Designing an antibody Fv against a ubiquitin-like protein from Blastocystis

How does an antibody hold a surface on which acids, bases and hydrophobic side chains lie close together? Charged groups are costly to strip of water unless they find partners, while hydrophobic groups need a cover of the right shape. That was the problem posed by a patch of strands and loops on a ubiquitin-like protein from Blastocystis.

The target sequence was: MDFVAKKETGEAKPEGEDTIVIRVCDSEGNNVHFRVKSNTKMKKVFKNYSSKMGRDQSYFRFMYDGRCIGQDDTPESLGMEDGDHIDCELEQVGGF

The starting Fv was: VH: EVQLQQSGPELVQPGASVKISCKTSGYDFTYYLMHWVKQSHGKSLEWIGGIMPLYDETSYKQSFKDKATLTVDKSSSTAYMELNSLTSEDSAVYYCATGLPGYWGQGTLVTVSA VL: DILLTQSPAILSVSPGERVSFSCRASQSVSIKLHWFQQRINGSPRLLIEYATSLKSGIPSRFSGSGSGTDFTLTINSVESEDIADYYCQQTLSTPTTFGSGTKLEIK

Co-folded model of the target and the binder:
């Protein structure tokens, strides 16, 4: 079963000087793009992603370059750049 | 600066065990995956397994499940891999690597000889 | 396990030439395909992540393309320091797997 990511344009544009696009990639190869400020708390991204997937946030584990992402992390605290990827795994699977 | 410093080369006899250390600095050890990778002479890289220090959670490639044991000491930011029941097939360079992985240790040569 | 097949095993080119490395996956890995360089006696060095994203500090002569099952690493003008083995890695499925490698030689 594939999760269907909504892709209105296939790309996101910065809304302002401090916004970046991040791409959430799941284990089935789906990609969902988010435009965020560098100080946006990642829990907002996780909530929006989980809502799009129709699941509670606790169903997922989010990783940036092999780092577990905490609720209060930001793109800035993680050192993320525009176009960077986040890996999304199923928490119940416990996989890497 | 991210650094992963592995323990030195090991020359051991068949049937022995070895414990390789990987001391890290320059990043938040607790939150990053630590991978271990085998490279036999003249051969490709083979993933052994990984450990997430935050949860003390391990995953192993099936072929290494009875060969390798991964542990961490969060207080010293050090990861360990123990290889047991060594045979000549285990002679290789072993790497620790963190992240995706994007940062690698210098490698530890293990030589198993009669 | 997902098999990554790299071809050819050896590439031999002159300085300044364009060279391409092929990596084929036994099933789709989407964009979760990464490229590494390993110089003699060195550790692997990440060049390209997620098929196309050049890591900070990697020369712009390196680029990556592809998705799904077919991936290419390209050096648009080979330099002598590029003598190395090159590996692809997929991170879609556990266990993560590496290709068999392609050795780059400079004539």
């Amino acid at each position: 079963m594939d999760f269907v990511a909504k892709k209105e344009t296939g790309e996101a544009k910065p809304e302002g000087e401090d916004t970046i696009v991040i791409r959430v990639c799941d284990s089935e190869g789906n990609n969902v793009h988010f435009r965020v400020k560098s100080n946006t708390k990642m829990k907002k991204v996780f909530k929006n992603y989980s809502s799009k997937m129709g699941r509670d946030q606790s169903y997922f584990r989010f990783m940036y370059d092999g780092r577990c992402i905490g609720q209060d992390d930001t793109p800035e605290s993680l050192g993320m750049e525009d176009g960077d990827h986040i890996d999304c795994e199923l928490e119940q699977v416990g996989g890497f | 600066e991210v650094q992963l410093q592995q323990s030195g080369p090991e020359l051991v006899q068949p049937g022995a065990s070895v414990k390789i250390s990987c001391k890290t600095s320059g990043y938040d050890f607790t939150y990053y995956l630590m991978h271990w990778v085998k490279q036999s002479h003249g051969k490709s890289l083979e993933w052994i397994g990984g450990i997430m220090p935050l949860y003390d959670e391990t995953s192993y490639k099936q072929s290494f499940k009875d060969k390798a044991t991964l542990t961490v000491d969060k207080s010293s930011s050090t990861a360990y891999m123990e290889l047991n029941s060594l045979t000549s097939e285990d002679s290789a360079v072993y790497y620790c690597a963190t992240g995706l992985p994007g940062y690698w240790g210098q490698g530890t040569l293990v030589t198993v000889s009669a | 396990d997902i098999l990554l097949t790299q071809s050819p095993a050896i590439l031999s080119v002159s300085p300044g030439e364009r060279v391409s490395f092929s990596c084929r996956a036994s099933q789709s890995v989407s964009i979760k395909l990464h490229w590494f360089q390993q110089r003699i006696n060195g550790s692997p060095r990440l060049l390209i992540e997620y098929a196309t994203s050049l890591k900070s500090g990697i020369p712009s002569r390196f680029s990556g393309s592809g998705s799904g099952t077919d991936f290419t690493l390209t050096i648009n003008s080979v330099e002598s320091e590029d003598i190395a083995d090159y590996y692809c890695q997929q991170t879609l499925s556990t266990p993560t797997t590496f290709g068999s490698g392609t050795k780059l030689e400079i004539k």

Every structure and every change in binding described here came from computation, and none was checked by measurement. Residues are numbered sequentially along each chain. Antibody residues carry the label VH or VL, and unlabelled ones belong to the target. Each variant was built on the running best and compared with it.

The first variant combined VH E57I with VL I31F. VH Glu57, in CDR-H2, had formed a salt bridge with Arg61, and VL Ile31, in CDR-L1, had rested against His85. The pair was evaluated for its effect on binding, and the prediction was strongly unfavorable. The antibody could no longer be placed reliably on the target. Isoleucine cannot form a salt bridge, which offered one explanation, although the larger ring on VL may also have interfered.

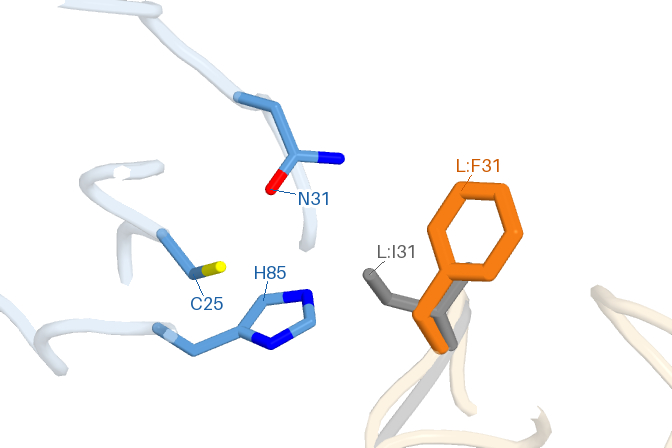
VL I31F is shown near Cys25, Asn31 and His85, with the old side chain in gray, the new one in orange and target residues in blue. The close-ups each come from a single predicted structure, whose polar contacts are dashed; a bond that most other predictions lack is treated as absent in the text.

Next came VH L33I with VL K32F. VH Leu33, in CDR-H1, had touched Met63, Gly66 and Phe96 and shared a backbone hydrogen bond with Gly66. VL Lys32, in CDR-L1, had lain against Cys25 and paired with Asp87. The predicted outcome, relative to the running best, was a large loss. No dependable model of the complex emerged, but removing a positive charge beside an acid was a plausible cost.

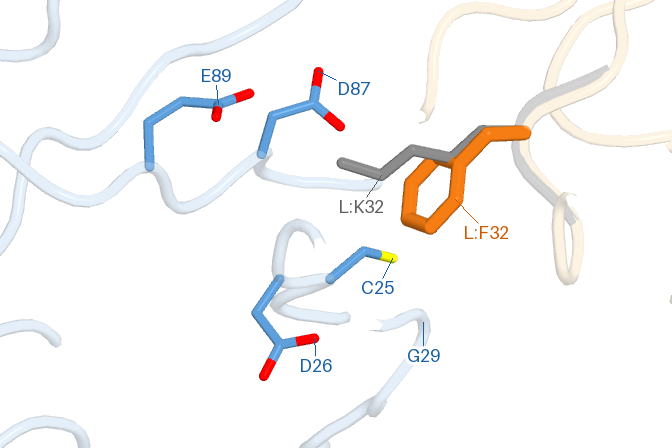
VL K32F is overlaid on the earlier design's pose, near Cys25, Asp87 and Glu89.

VH E57D and VH G99F shortened the acid that paired with Arg61 and added a ring to a CDR-H3 glycine that had only grazed Asp65 and Gly66. Together they appeared to impair modelled binding severely, and the binding geometry became uncertain. Aspartate may have fallen short of Arg61, or the loop may have needed glycine's small size and flexibility.

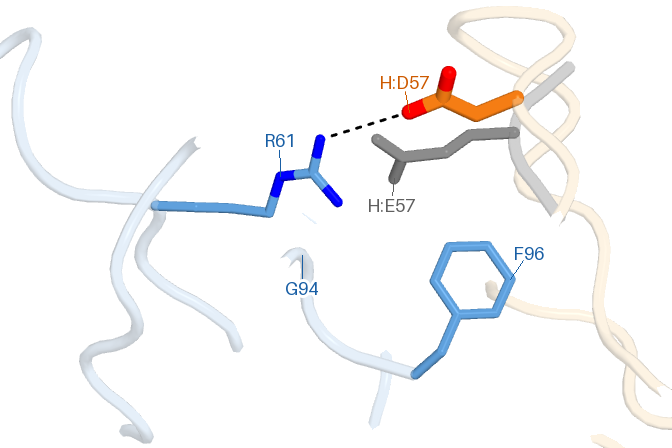
VH E57D is shown with Arg61, Gly94 and Phe96.

Still on the starting design, VH Y32V was paired with VH Y55F. VH Tyr32, in CDR-H1, had leaned on Arg67, and VH Tyr55, in CDR-H2, on Arg61. The computed call on binding was favorable, and this variant became the running best. VH Val32 kept the contact with Arg67, while VH Phe55 kept Arg61 and also reached Cys68. Nonpolar side chains may have suited the arginines' hydrocarbon stems and the cysteine, though neither substitution could be credited alone.

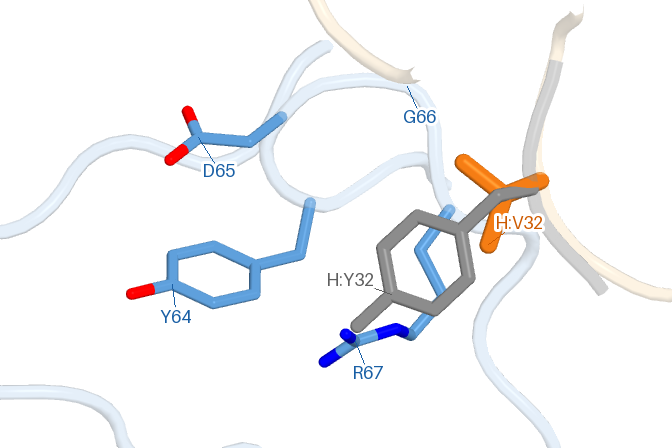
VH Y32V is shown with Tyr64, Asp65, Gly66 and Arg67.

To that design were added VH L100R and VL L92I. VH Leu100, in CDR-H3, had made only glancing contact with Asp65, Gly66 and Asp87, and VL Leu92, in CDR-L3, had touched Ser27. Against the running best, the predicted binding outcome was a gain, and both substitutions were carried forward. VH Arg100 lay against Asp65, forming a salt bridge and a hydrogen bond from its own backbone. VL Ile92 still touched Ser27, and VH Val32 picked up Gly66, although VL Ser30 let go of Gly29. Giving Asp65 a charged partner seemed the likeliest benefit, but the arginine was not tested alone.

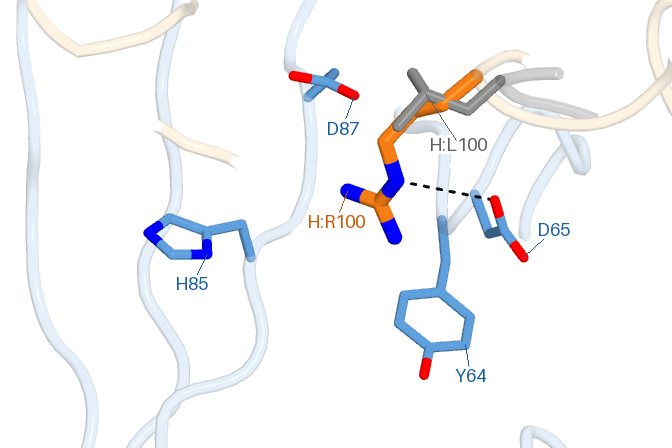
VH L100R is shown with Tyr64, Asp65, His85 and Asp87.

The next variant carried VH Y31Q and VL Y50T. VH Tyr31, in CDR-H1, had covered Arg67 and made a backbone hydrogen bond with Cys68. VL Tyr50, in CDR-L2, had lain across His85 and Asp87, hydrogen bonding to the acid. These substitutions appeared to weaken predicted binding greatly, leaving no trustworthy arrangement of the complex. Smaller polar side chains probably could not replace the broad surface of one or both rings.

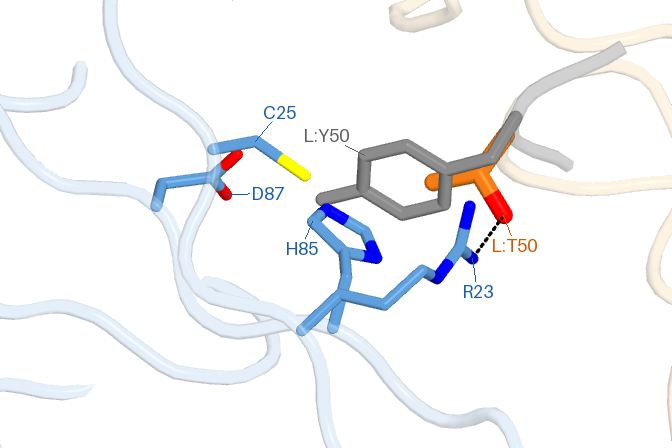
VL Y50T is shown with Arg23, Cys25, His85 and Asp87.

VH M52I altered a CDR-H2 methionine that had touched Cys68, and VH G99S altered the glycine near Asp65 and Gly66. When the pair was evaluated for binding, the prediction was unfavorable. VH Ile52 met Phe96 instead of Cys68, and VH Ser99 touched Asp65. Meanwhile VH Val32 lost its packing against Gly66, as did VH Leu33 against Met63 and Gly66. The new contacts apparently did not repay this loosening of CDR-H1.

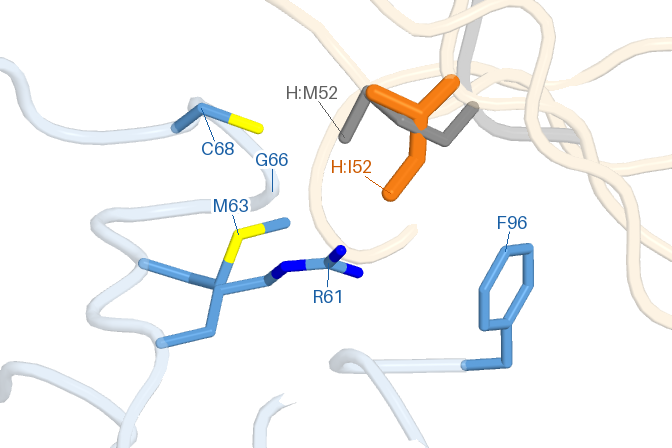
VH M52I is shown with Met63, Gly66, Cys68 and Phe96.

VH L33I then returned alongside VL Y50F, changing the leucine that met Met63, Gly66 and Phe96 and the tyrosine that met His85 and Asp87. The computed result, compared with the running best, was a loss in binding. VH Ile33 kept its backbone hydrogen bond but no longer packed against Gly66. VL Phe50 kept its neighbors and added Cys25, yet had no hydroxyl to offer Asp87. Either deficit may have outweighed the additions, which included a hydrogen bond from VH Arg100 to the backbone of His85.

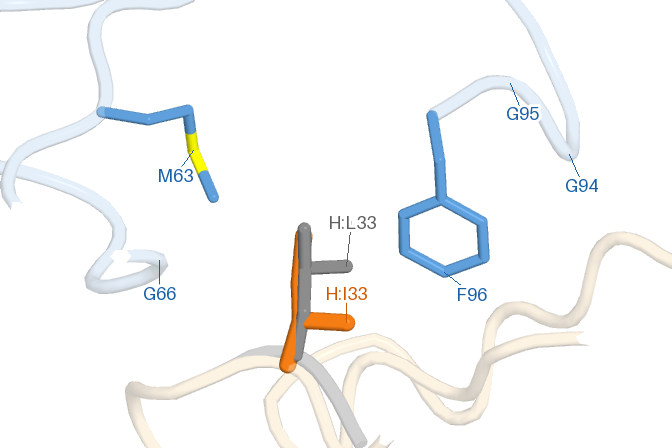
VH L33I is shown with Met63, Gly66 and Phe96.

VH L33H changed that same leucine, while VL S28R changed a CDR-L1 serine with no lasting target contact. The combination appeared to impair computed binding badly. VH His33 retained Met63 and the backbone bond to Gly66, but lost the packing against Gly66 and Phe96. The antibody shifted, separating VH Leu54 from Cys68, VH Ser59 from Phe96, and VL Lys32 from Glu89, with which it paired in the running best. Since VL Arg28 found no steady partner, a polar ring in a hydrophobic spot was the likelier cause.

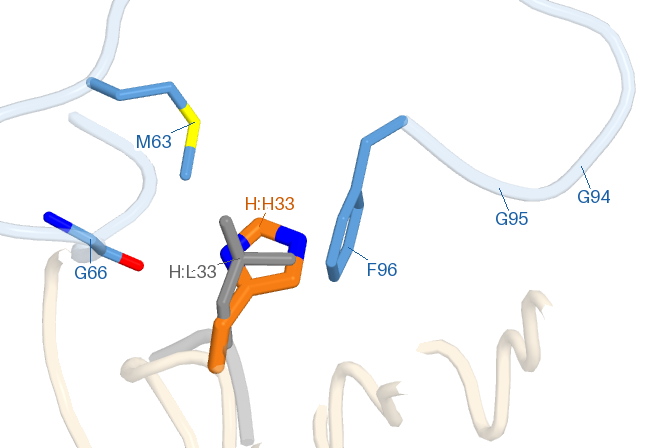
VH L33H is shown with Met63, Gly66 and Phe96.

VH V32R and VH M52N replaced the valine lying against Gly66 and Arg67 and the methionine against Cys68. Their effect on binding was evaluated, and the computed call was strongly unfavorable. VH Arg32 kept both contacts and added a salt bridge to Asp65 and a hydrogen bond to its backbone. However, VH Asn52 merely skimmed the target, and VH Leu33 lost its packing against Gly66. Perhaps Asp65, already paired with VH Arg100, offered another arginine too little to offset the lost hydrophobic contact.

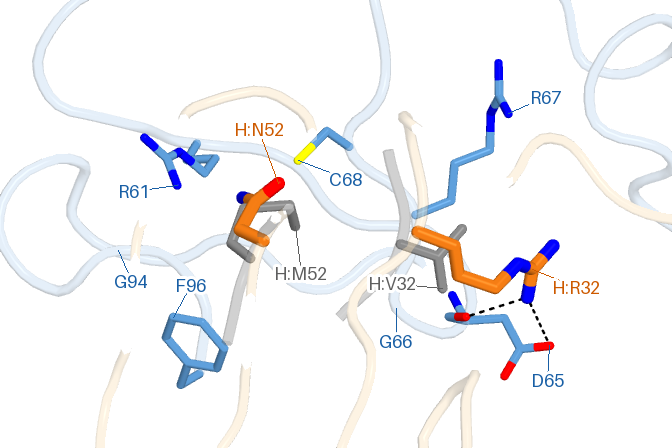
VH V32R and VH M52N are shown with Asp65, Gly66, Arg67 and Cys68.

VH M52V with VL Y50L put aliphatic side chains in place of the methionine at Cys68 and the tyrosine at His85 and Asp87. The expected binding outcome, against the running best, was a heavy loss. The complex could not be modelled with confidence. Hydrophobic character alone seemed insufficient, since valine lacks methionine's reach and leucine has neither tyrosine's ring nor its hydroxyl.

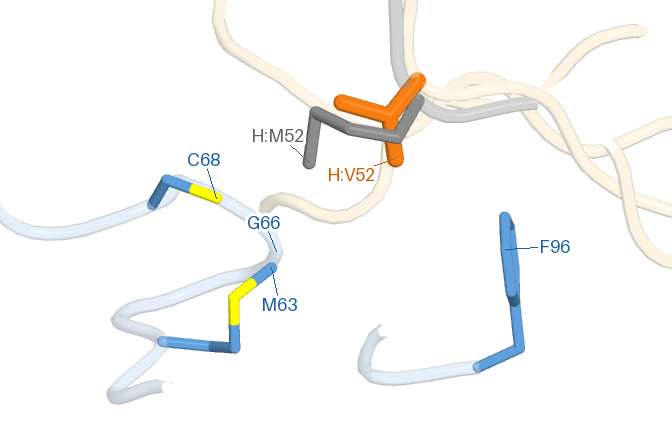
VH M52V is overlaid on the earlier design's pose, near Met63, Gly66, Cys68 and Phe96.

Another variant joined VH T58N to VL I92E. VH Thr58, in CDR-H2, had only brushed Phe96, and VL Ile92 had rested on Ser27. The pair appeared to reduce predicted binding sharply. VH Asn58 made no persistent contact, and VL Glu92 still touched Ser27. Yet VL Lys32 lost its bridge to Glu89 and its hydrogen bond to the Cys25 backbone, and VL Tyr50 stopped packing against Asp87. An added negative charge near this acidic region may have disturbed the surrounding network.

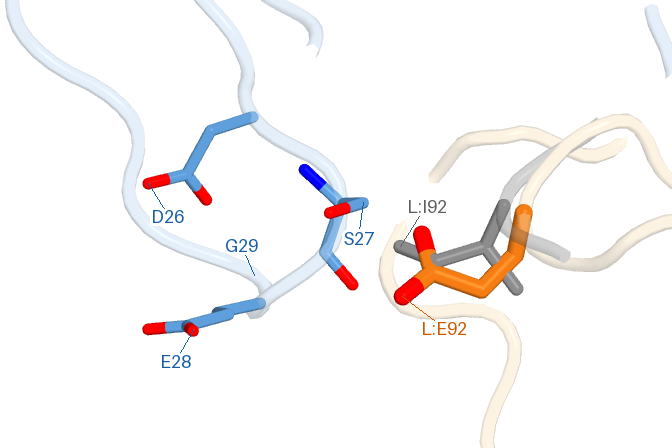
VL I92E is shown with Asp26, Ser27, Glu28 and Gly29.

VH T58S and VL I31M both lay at the rim, where the threonine grazed Phe96 and the isoleucine now only brushed Cys25, Asn31 and His85. On evaluation, the binding prediction was unfavorable. VH Ser58 still grazed Phe96, and VL Met31 had no stable contact. These small differences did not explain the result.

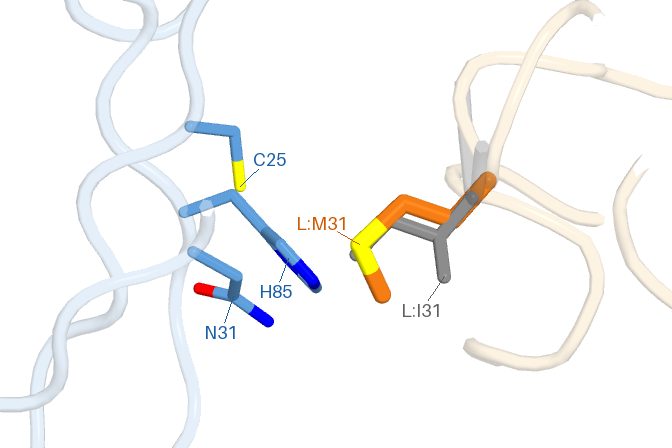
VL I31M is shown with Cys25, Asn31 and His85.

Within CDR-H2, VH G50I enlarged a glycine that scarcely reached Phe96, and VH E57K reversed the charge paired with Arg61. With the running best as the reference, the modelled outcome was a loss in binding. VH Ile50 made no steady contact, VH Lys57 sat close to Arg61, and VH Leu54 came away from Cys68. Exchanging attraction for repulsion probably contributed. Because the gentler VH E57D had belonged to a more damaging pair, charge at this position was unlikely to explain the whole of that earlier loss.

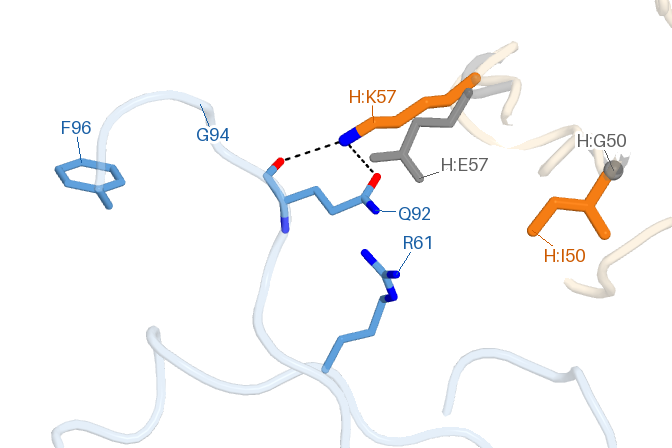
VH E57K and VH G50I are shown with Arg61, Gln92, Gly94 and Phe96.

VH I51T, at a CDR-H2 residue marginally touching Phe96, came with VH G99Y, at the glycine beside Asp65 and Gly66. They appeared to impair predicted binding. VH Thr51 stayed marginal, and VH Tyr99 settled against Asp65, but VH Val32 lost Gly66. The same contact had vanished with VH Ser99, suggesting that a side chain here disturbed CDR-H1.

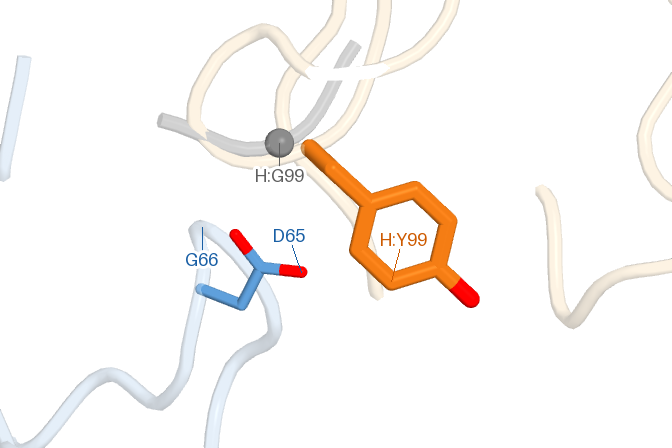
VH G99Y is shown with Asp65 and Gly66.

VH L33Y and VH E57T revisited the leucine among Met63, Gly66 and Phe96 and the glutamate opposite Arg61. Their effect on binding was computed, and the call was unfavorable. VH Tyr33 kept the backbone bond to Gly66 but traded its packing partners for Gly95, to whose backbone it also hydrogen bonded. VH Thr57 had no lasting partner. VH Met52 gained Met63 and VL Thr91 gained Phe96, while VH Ser59 lost Phe96 and VL Lys32 lost Glu89. The rearrangement seemingly could not replace the leucine's fit and the missing salt bridges.

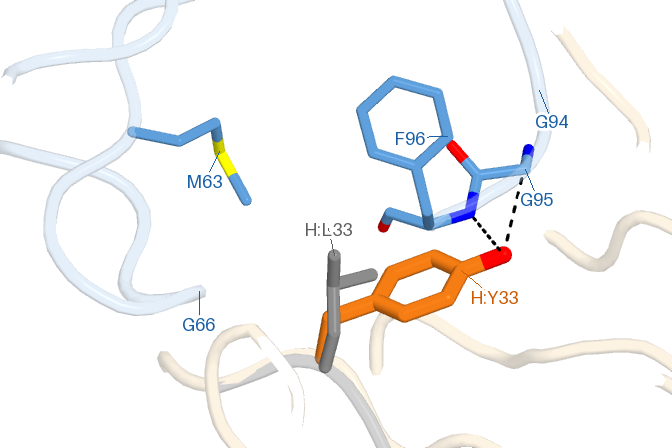
VH L33Y is shown with Met63, Gly66, Gly95 and Phe96.

VH T58W and VH S59V changed neighbors in CDR-H2, the threonine that skimmed Phe96 and the serine that lay against it. The predicted binding outcome was a wash, so the running best was retained. VH Trp58 made no consistent contact, VH Val59 kept Phe96, and VH His35 also reached that ring. This edge appeared to tolerate the changes without rewarding them.

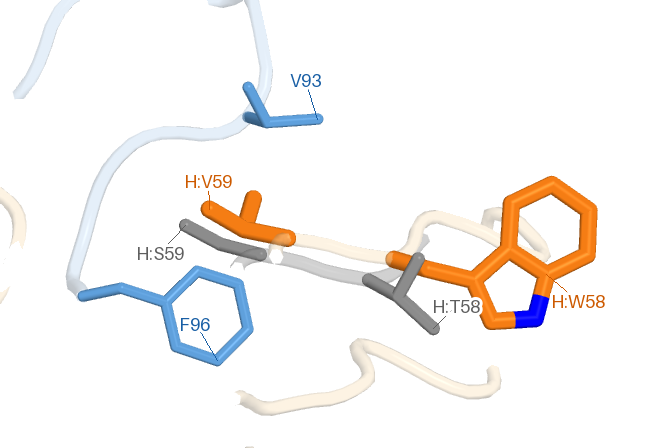
VH S59V and VH T58W are shown with Val93 and Phe96.

The best design overall therefore carried VH Y32V, VH Y55F, VH L100R and VL L92I. It was predicted to bind far better than the starting Fv, with a confidently modelled interface.

Its sequence was: VH: EVQLQQSGPELVQPGASVKISCKTSGYDFTYVLMHWVKQSHGKSLEWIGGIMPLFDETSYKQSFKDKATLTVDKSSSTAYMELNSLTSEDSAVYYCATGRPGYWGQGTLVTVSA VL: DILLTQSPAILSVSPGERVSFSCRASQSVSIKLHWFQQRINGSPRLLIEYATSLKSGIPSRFSGSGSGTDFTLTINSVESEDIADYYCQQTISTPTTFGSGTKLEIK

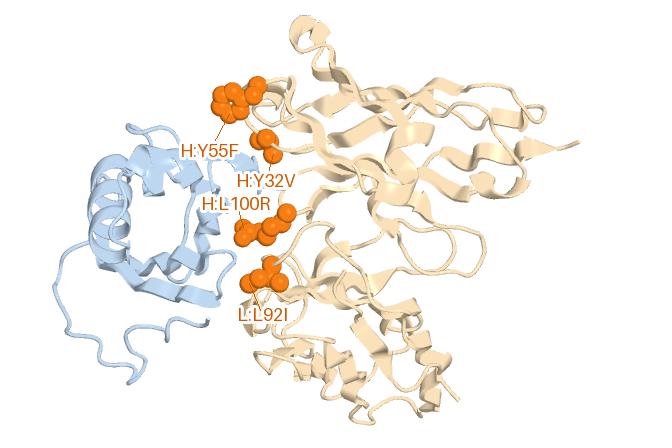
The final complex is shown with the target in pale blue, the antibody in pale orange and the side chains that differ from the start as orange spheres.

What, then, did this target want? Substitutions always came in pairs, so the preferences at single positions remained inferences. The predictions favored matched charges: VH Glu57 opposite Arg61, VH Arg100 opposite Asp65, and VL Lys32 opposite Asp87 and Glu89. VH Asp28, never varied, also paired with Arg67. Alongside these, the predictions favored closely fitted hydrophobic side chains, with VH Leu33 against Met63, Gly66 and Phe96, VH Val32 against Gly66 and Arg67, and VH Met52, VH Leu54 and VH Phe55 around Cys68. They also favored keeping VH Tyr31 over Arg67, the CDR-H1 backbone bonds to Gly66 and Cys68, and both the ring and the hydroxyl of VL Tyr50.

The predictions disfavored variants that reshaped VH Leu33, shortened VH Met52, gave VH Gly99 a side chain, put an acid in place of VL Ile92 or removed an existing salt bridge, even when new contacts appeared in exchange.